The target is a GTP-binding protein from Burkholderiales, or possibly one domain of it: MELLNHDLTHEFPQYLGKMSGLKASDAHFSTLCERYDAHNHTITQYEQGKTAIADDALEVMKKERLELKDAIYQLLKAD

The starting binder is an antibody Fv: VH: EVTLKESGPALVKPTQTLTLTCTFSGFSLSTDGIGGGWIRQPPGKALEWLANIDDEDKKDYNPSLKNRLTISKDTSKNQVVLTMTNMDPVDTATYYCARSIQGIFDVWGQGTMVTVSS VL: DIQMTQSPSSLSASVGDRVTITCLASEDILFLLAWYQQKPGKAPKLLIYARSRLQSGVPSRFSGSGSGTDYTLTISSLQPEDFATYYCQQEFAPPYTFGGGTKVEIK

A model of the two together, with the target as the first chain:
Amino acid sequence: MELLNHDLTHEFPQYLGKMSGLKASDAHFSTLCERYDAHNHTITQYEQGKTAIADDALEVMKKERLELKDAIYQLLKAD
Amino acid sequence: EVTLKESGPALVKPTQTLTLTCTFSGFSLSTDGIGGGWIRQPPGKALEWLANIDDEDKKDYNPSLKNRLTISKDTSKNQVVLTMTNMDPVDTATYYCARSIQGIFDVWGQGTMVTVSS
Amino acid sequence: DIQMTQSPSSLSASVGDRVTITCLASEDILFLLAWYQQKPGKAPKLLIYARSRLQSGVPSRFSGSGSGTDYTLTISSLQPEDFATYYCQQEFAPPYTFGGGTKVEIK
């Protein structure tokens, strides 16, 4: 995954250490991050004009990216 | 074409350890983002997830089978291996291996029936 | 553990019928739900993942919808090869849990 404007390190700069630790130790957290990164990559490709996608499908993907971000945040803020 | 094949014993006695091997064909387990998993199905009953191993060797286990399961991967043989200790008649089921992508099982083996009986 | 409740447990339908199967999660799984088809003596086959995305090779008569805790698989015009048992599975968190299945039988 290349670094993107909405990548998780830019979205959660205060949690960089905890993210690194959880990705290594927690398969659920790692899986959610991978799902987020895949969505974010696809959205970025469309926004850069590299991939054709319908506008309503892009809106759905952006809502899903936000849902994934919120779920990841809940895991990060937990103790 | 990606195919998976389970191998192991059809009959296991109570208390014995079951070892099942899943061999991937037409695809390399060293591929980024790709893992393996095991799911079982008792006769006439629902599917039950057992374990996953991802491309970075991260492992996750069904907590209801705590301490009975071990999953491992041998990329040189293109195999995923499941070990389940202390087998009991209630563990009688068809055991499937599957290719795992982010909690989704997109390709399944045909399954192997394991009977646990004296 | 996230419990998945499918309904109905069985149904009878004719070729050409529209069939809907419901899956209820015990907690919000976002959109992270898969559907599988299983024929007798065969392994399950992935039909739909991420709620509504069709797996390659799956006919367009299959569709998925829903949000939060409530999800639906729809077969718009049932074909002879669609008589099978269908399972939902949440993709949100281990342990990955499956619904109890819905058997679709010939009327």

The site is a helical surface where hydrophobic Leu32, Leu68 and Ala71 lie among polar His28, Thr31 and His39, basic Arg35, and acidic Glu64 and Glu67. Binder residues are marked VH or VL, and unmarked residues belong to the target. Numbering is sequential along each chain, not by an antibody scheme. All structures and binding effects here are computed, so experiments might show something different. Each step alters the parent, meaning the best design so far.

Problem 1. In CDR-L1, VL Phe31 rests against His39, Glu64 and Leu68. What follows from changing VL phenylalanine 31 to lysine?

Solution. The change is predicted to weaken binding, and the parent stays. The model finds no reliable placement for the variant. Lysine could in principle pair with Glu64, but it probably cannot replace the broad packing surface of a ring.

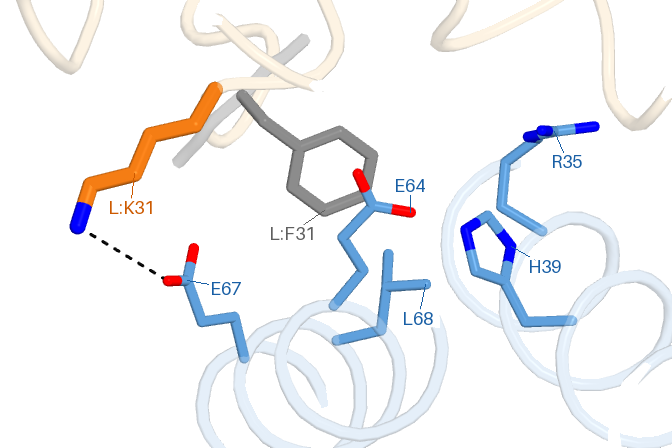
VL phenylalanine 31 to lysine, with the old side chain gray, the new one orange, and target residues including His39, Glu64 and Leu68 blue. The close-ups each come from a single predicted structure, whose polar contacts are dashed; the description keeps to bonds found in a majority of the models.

Problem 2. VH Asp60 in CDR-H2 grazes Ala27, and VL Ala93 in CDR-L3 touches His28. What is the effect of VH aspartate 60 to threonine with VL alanine 93 to phenylalanine?

Solution. The pair is predicted to be tolerated, with no clear gain, and is not kept. VH Thr60 makes no stable contact, while VL Phe93 covers Ala27, His28 and Thr31. The binder shifts: VL Leu30 reaches Ala71, but VH Gln102 stops packing against Glu34 and Arg35. Gains and losses may cancel.

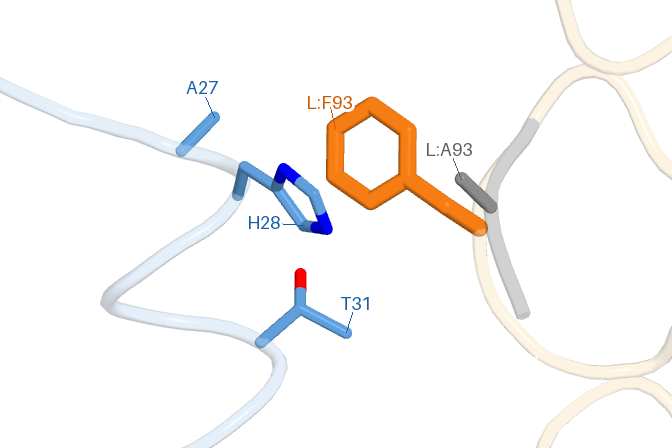
VL alanine 93 to phenylalanine near Ala27, His28 and Thr31, with the parent overlaid on the new pose.

Problem 3. How does VL phenylalanine 31 to leucine fare, at the position touching His39, Glu64 and Leu68?

Solution. It is strongly disfavored by the calculation, which yields no dependable complex. Hydrophobic character alone seems insufficient, suggesting that the size or flatness of the ring matters.

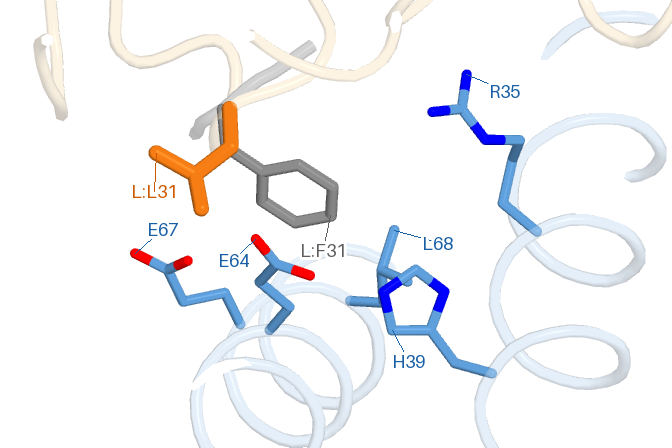
VL phenylalanine 31 to leucine, overlaid on the parent's pose beside His39, Glu64 and Leu68.

Problem 4. VL Ala93 and VL Pro94 both lie against His28. What happens with VL alanine 93 to leucine and VL proline 94 to leucine?

Solution. Together they are predicted to impair binding, and the binder's position becomes uncertain. Added bulk or the loss of proline's rigidity may disturb CDR-L3, but the two changes cannot be separated.

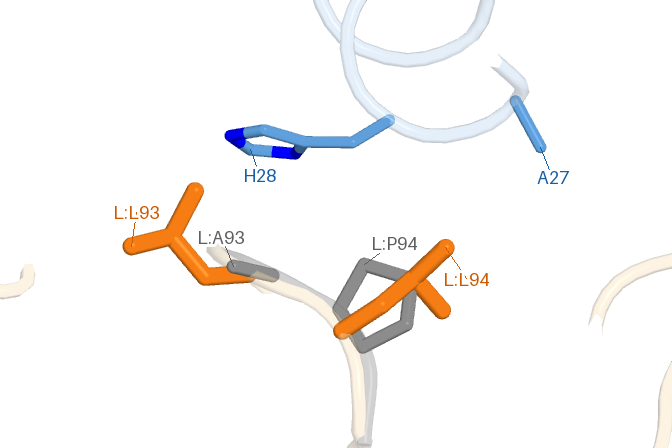
VL alanine 93 to leucine and VL proline 94 to leucine, on the parent's pose near Ala27 and His28.

Problem 5. VL Leu32 in CDR-L1 only brushes the target's Leu32, Arg35 and Leu68, while VL Pro94 contacts His28. What about VL leucine 32 to asparagine with VL proline 94 to leucine?

Solution. This variant is much less likely to bind, by the model, and has no trustworthy pose. A short polar side chain may suit this partly hydrophobic patch poorly, though the missing proline could also contribute.

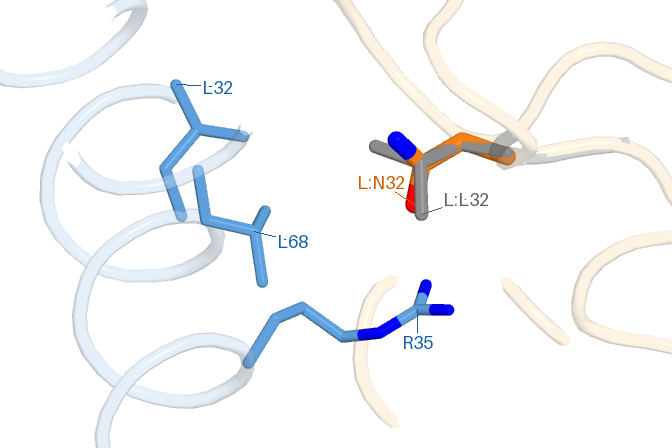
VL leucine 32 to asparagine, on the parent's pose near target Leu32, Arg35 and Leu68.

Problem 6. Starting from the same light contacts with target Leu32, Arg35 and Leu68, what does VL leucine 32 to tyrosine do?

Solution. It is predicted to strengthen binding, and the variant becomes the parent. VL Tyr32 packs against Arg35 and Leu68, plausibly filling space that leucine leaves open. Aromatic rings also pair well with arginine's flat, charged end.

The binder shifts too. VL Glu27 gains a hydrogen bond to His28, VL Glu91 gains a backbone hydrogen bond with Arg35, and VL Arg51 moves its salt bridge from Glu64 to Glu67. VH Gln102 gives up its packing against Glu34 and Arg35.

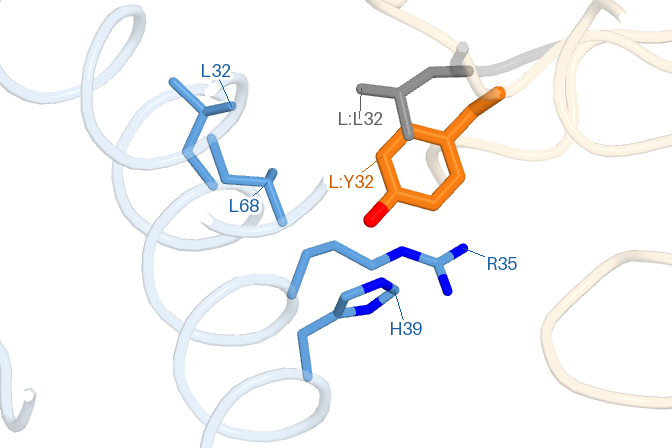
VL leucine 32 to tyrosine, with target Leu32, Arg35, His39 and Leu68.

Problem 7. VL Arg51 in CDR-L2 pairs with Glu67. VL Phe92 in CDR-L3 lies against His28, Thr31 and Leu32 and has a backbone hydrogen bond with Arg35. How do VL arginine 51 to tyrosine and VL phenylalanine 92 to histidine fare together?

Solution. They are predicted to be very damaging, so the parent stays. No convincing complex emerges. Removing a charge pair and a nonpolar ring at once may undermine two separate anchors.

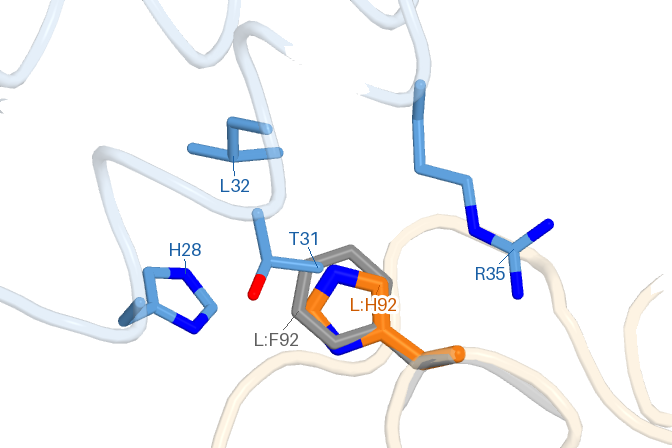
VL phenylalanine 92 to histidine, on the parent's pose with His28, Thr31, Leu32 and Arg35.

Problem 8. VL Phe31 now touches His39, Glu64, Glu67 and Leu68. What comes of VL phenylalanine 31 to arginine?

Solution. Binding is predicted to weaken sharply, and the model cannot place the binder with confidence. Despite the nearby glutamates, this position appears to need aromatic packing more than positive charge.

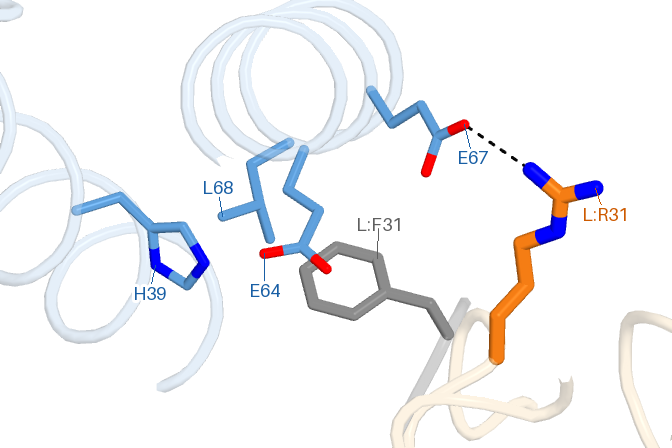
VL phenylalanine 31 to arginine, with His39, Glu64, Glu67 and Leu68.

Problem 9. In CDR-L1, VL Leu30 contacts Leu32, Glu67, Leu68 and Ala71, and VL Tyr32 contacts Arg35 and Leu68. What results from VL leucine 30 to valine with VL tyrosine 32 to glutamine?

Solution. The calculation strongly disfavors the pair. VL Val30 reaches only Glu67 and Ala71. VL Gln32 touches and hydrogen-bonds to Arg35 but misses Leu68, and VL Phe31 loses His39. Poorer coverage of the target's leucines is a likely cost, which both changes may share.

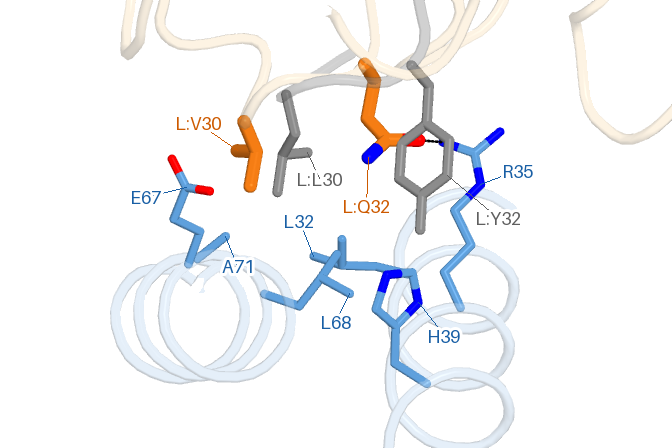
VL leucine 30 to valine and VL tyrosine 32 to glutamine, with Leu32, Arg35, Glu67, Leu68 and Ala71.

Problem 10. VL Phe92 covers His28, Thr31 and Leu32. What does VL phenylalanine 92 to histidine do alone?

Solution. It is predicted to impair binding. VL His92 keeps the backbone bond with Arg35 and adds another hydrogen bond to it, but the ring's former packing disappears and VL Leu30 loses Leu68. The polar contact apparently cannot compensate. The larger drop in step 7 suggests that replacing VL Arg51 carries its own cost.

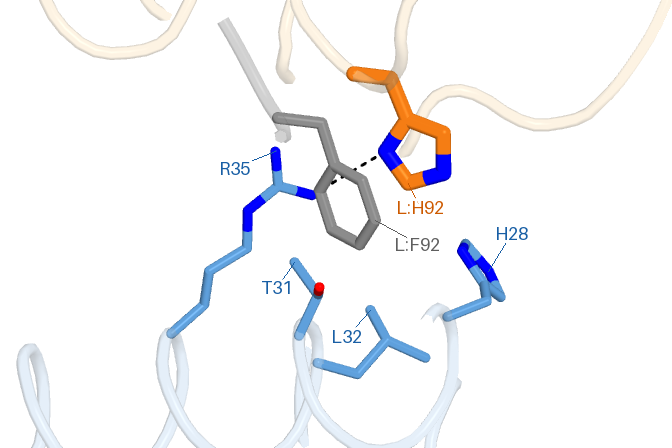
VL phenylalanine 92 to histidine, with His28, Thr31, Leu32 and Arg35.

Problem 11. VL Tyr32 sits against Arg35 and Leu68. How does the model treat VL tyrosine 32 to glutamate?

Solution. It finds the variant far less likely to bind. VL Glu32 forms a salt bridge with Arg35 but also lies near the like charge of Glu64. The binder shifts, gaining VH contacts with Ile53, Asp56 and Ala57 while VL Leu30 leaves Glu67 and Leu68. Repulsion and lost packing probably outweigh the new contacts.

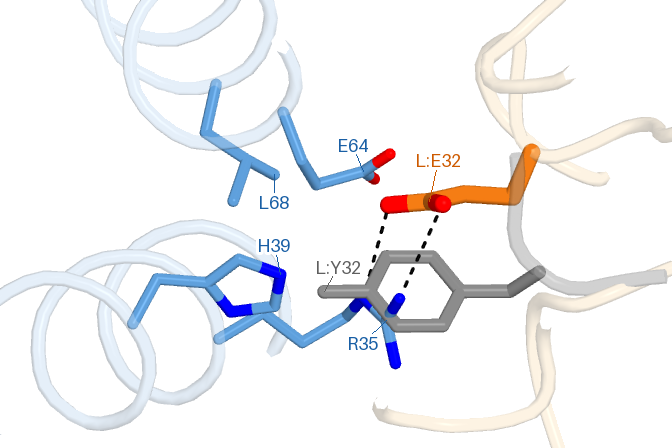
VL tyrosine 32 to glutamate, with Arg35, His39, Glu64 and Leu68.

Problem 12. VL Glu27 in CDR-L1 hydrogen-bonds to His28, and VL Arg51 pairs with Glu67. What follows from VL glutamate 27 to arginine with VL arginine 51 to glycine?

Solution. The combination is predicted to weaken binding greatly. VL Arg27 still bonds to His28 and also rests against it, whereas VL Gly51 has no lasting contact and VL Leu30 loses Glu67. The missing salt bridge is the likelier cause, though this step does not isolate it.

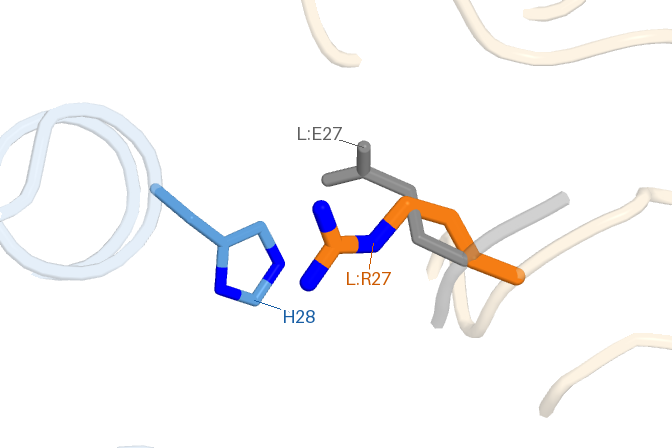
VL glutamate 27 to arginine, beside His28.

Problem 13. VL Glu27 bonds to His28, and VL Arg53 in CDR-L2 forms a salt bridge with Glu64. What about VL glutamate 27 to asparagine with VL arginine 53 to lysine?

Solution. The pair is predicted to be advantageous, and both changes enter the parent. VL Asn27 packs against His28, VL Lys53 preserves the salt bridge, and VL Asp28 gains a backbone hydrogen bond with His28, although VL Tyr32 loses Leu68. A better fit around His28 may explain the gain, but neither change can be credited alone.

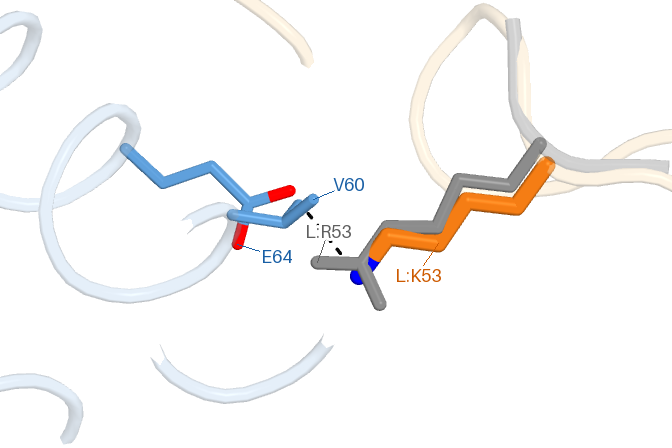
VL arginine 53 to lysine, with Val60 and Glu64.

Problem 14. VL Arg51 still forms its salt bridge with Glu67. What is the effect of VL arginine 51 to histidine?

Solution. The change is predicted to impair binding severely and leaves no reliable pose, so it is dropped. Histidine is shorter and mostly neutral, and probably cannot maintain the charge pair.

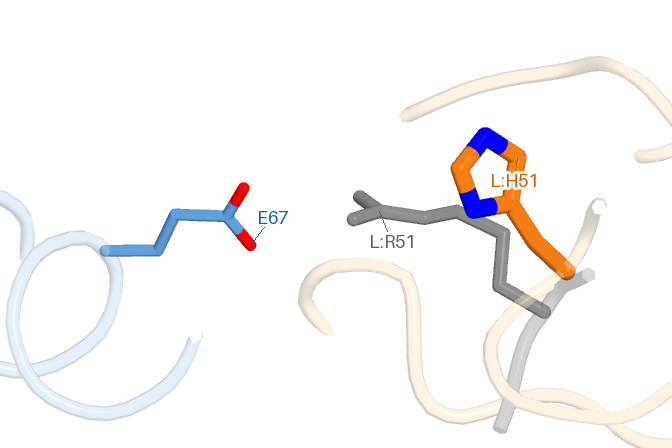
VL arginine 51 to histidine, beside Glu67.

Problem 15. VL Tyr32 leans on Arg35, and VL Phe92 on His28, Thr31 and Leu32. What happens with VL tyrosine 32 to arginine and VL phenylalanine 92 to leucine?

Solution. This pair is heavily disfavored by the calculation, and its contacts are uncertain. Losing both rings, or putting a positive charge beside Arg35, could be responsible.

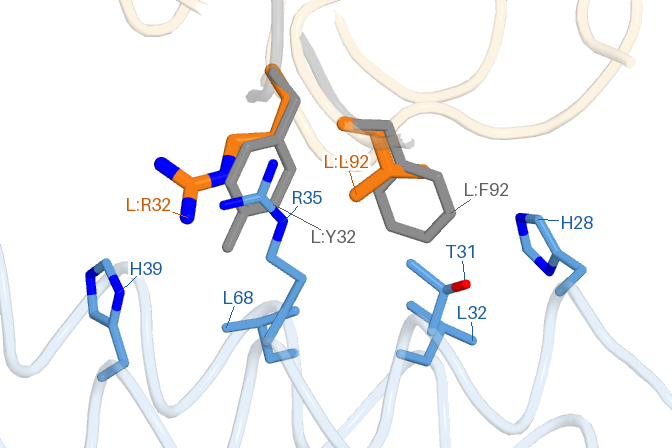
VL tyrosine 32 to arginine and VL phenylalanine 92 to leucine, on the parent's pose near His28, Thr31, Leu32 and Arg35.

Problem 16. In the current parent, VL Phe31 contacts His39, Glu64 and Leu68. How does VL phenylalanine 31 to arginine fare in this setting?

Solution. It is again predicted to be highly damaging, with no credible placement. The preference for phenylalanine seems to survive the changes elsewhere in VL.

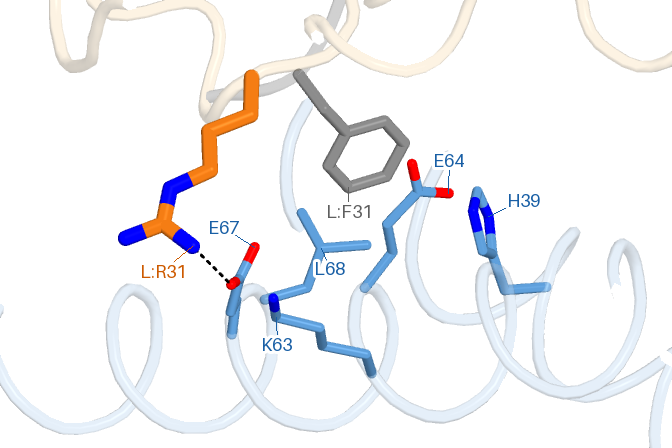
VL phenylalanine 31 to arginine, with His39, Lys63, Glu64, Glu67 and Leu68.

Problem 17. VL Asp28 in CDR-L1 shares a backbone hydrogen bond with the target's His28. What does VL aspartate 28 to asparagine do?

Solution. It is predicted to improve binding and is carried forward. VL Asn28 makes the same bond, so the contacts do not explain the gain. Removing a negative charge near a partly acidic surface is one possibility.

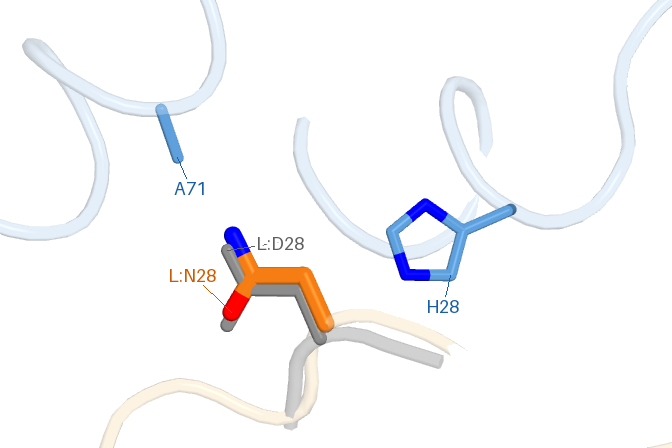
VL aspartate 28 to asparagine, with target His28 and Ala71.

Problem 18. VL Lys53 pairs with Glu64, and VL Phe92 covers His28, Thr31 and Leu32. What results from VL lysine 53 to arginine with VL phenylalanine 92 to tyrosine?

Solution. The variant is less likely to bind, by the model, and is not kept. VL Arg53 retains the salt bridge. VL Tyr92 gains a hydrogen bond to His28 but loses Thr31, while VL Asn27 and VL Asn28 lose their His28 contacts and VL Arg51 approaches the like charge of Lys63. The added hydroxyl may disturb the fit around His28, though either change could contribute.

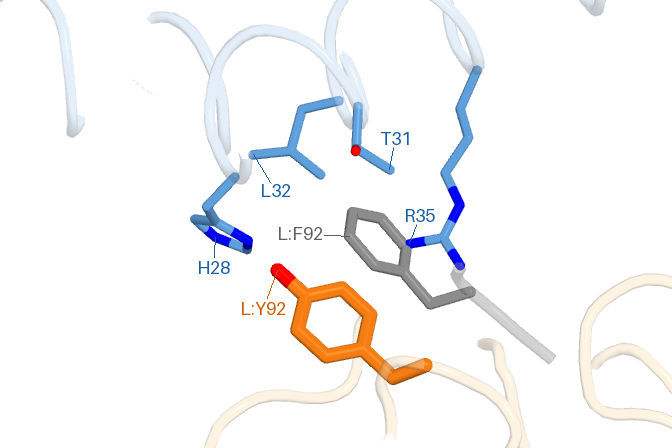
VL phenylalanine 92 to tyrosine, with His28, Thr31, Leu32 and Arg35.

The best design overall comes from step 17 and is predicted to bind much more strongly than the start. It carries VL Asn27, VL Asn28, VL Tyr32 and VL Lys53: VH: EVTLKESGPALVKPTQTLTLTCTFSGFSLSTDGIGGGWIRQPPGKALEWLANIDDEDKKDYNPSLKNRLTISKDTSKNQVVLTMTNMDPVDTATYYCARSIQGIFDVWGQGTMVTVSS VL: DIQMTQSPSSLSASVGDRVTITCLASNNILFYLAWYQQKPGKAPKLLIYARSKLQSGVPSRFSGSGSGTDYTLTISSLQPEDFATYYCQQEFAPPYTFGGGTKVEIK

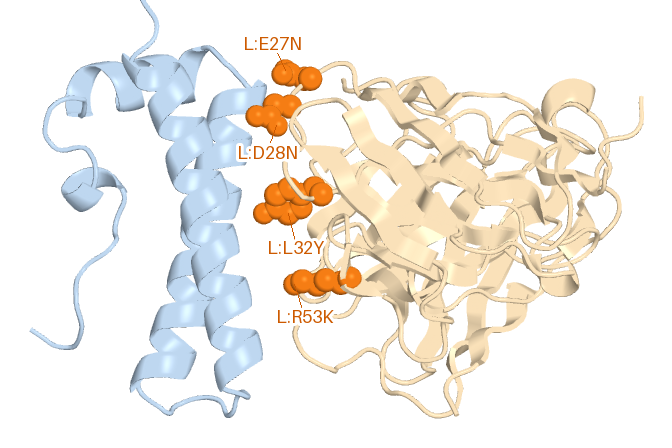
The final complex, with the target pale blue, the binder pale orange, and side chains that differ from the start as orange spheres.

For this target, the predictions favor an interface carried by VL and centered on aromatic rings: VL Phe31 against His39, Glu64 and Leu68, VL Tyr32 against Arg35, and VL Phe92 against His28, Thr31 and Leu32. VL Leu30 covers the hydrophobic patch of Leu32, Leu68 and Ala71. Around this core, they favor long positive side chains, with VL Arg51 facing Glu67 and VL Lys53 facing Glu64. Neutral amides at VL 27 and VL 28 sit beside His28, while VL Glu91 and VL Phe92 make backbone hydrogen bonds with Arg35.

The predictions argue against trading the rings for aliphatic, charged or more polar side chains, even when a hydrogen bond or salt bridge is gained, and against removing the charge at VL 51. More tentatively, since it is only replaced alongside other changes, they favor keeping VL Pro94.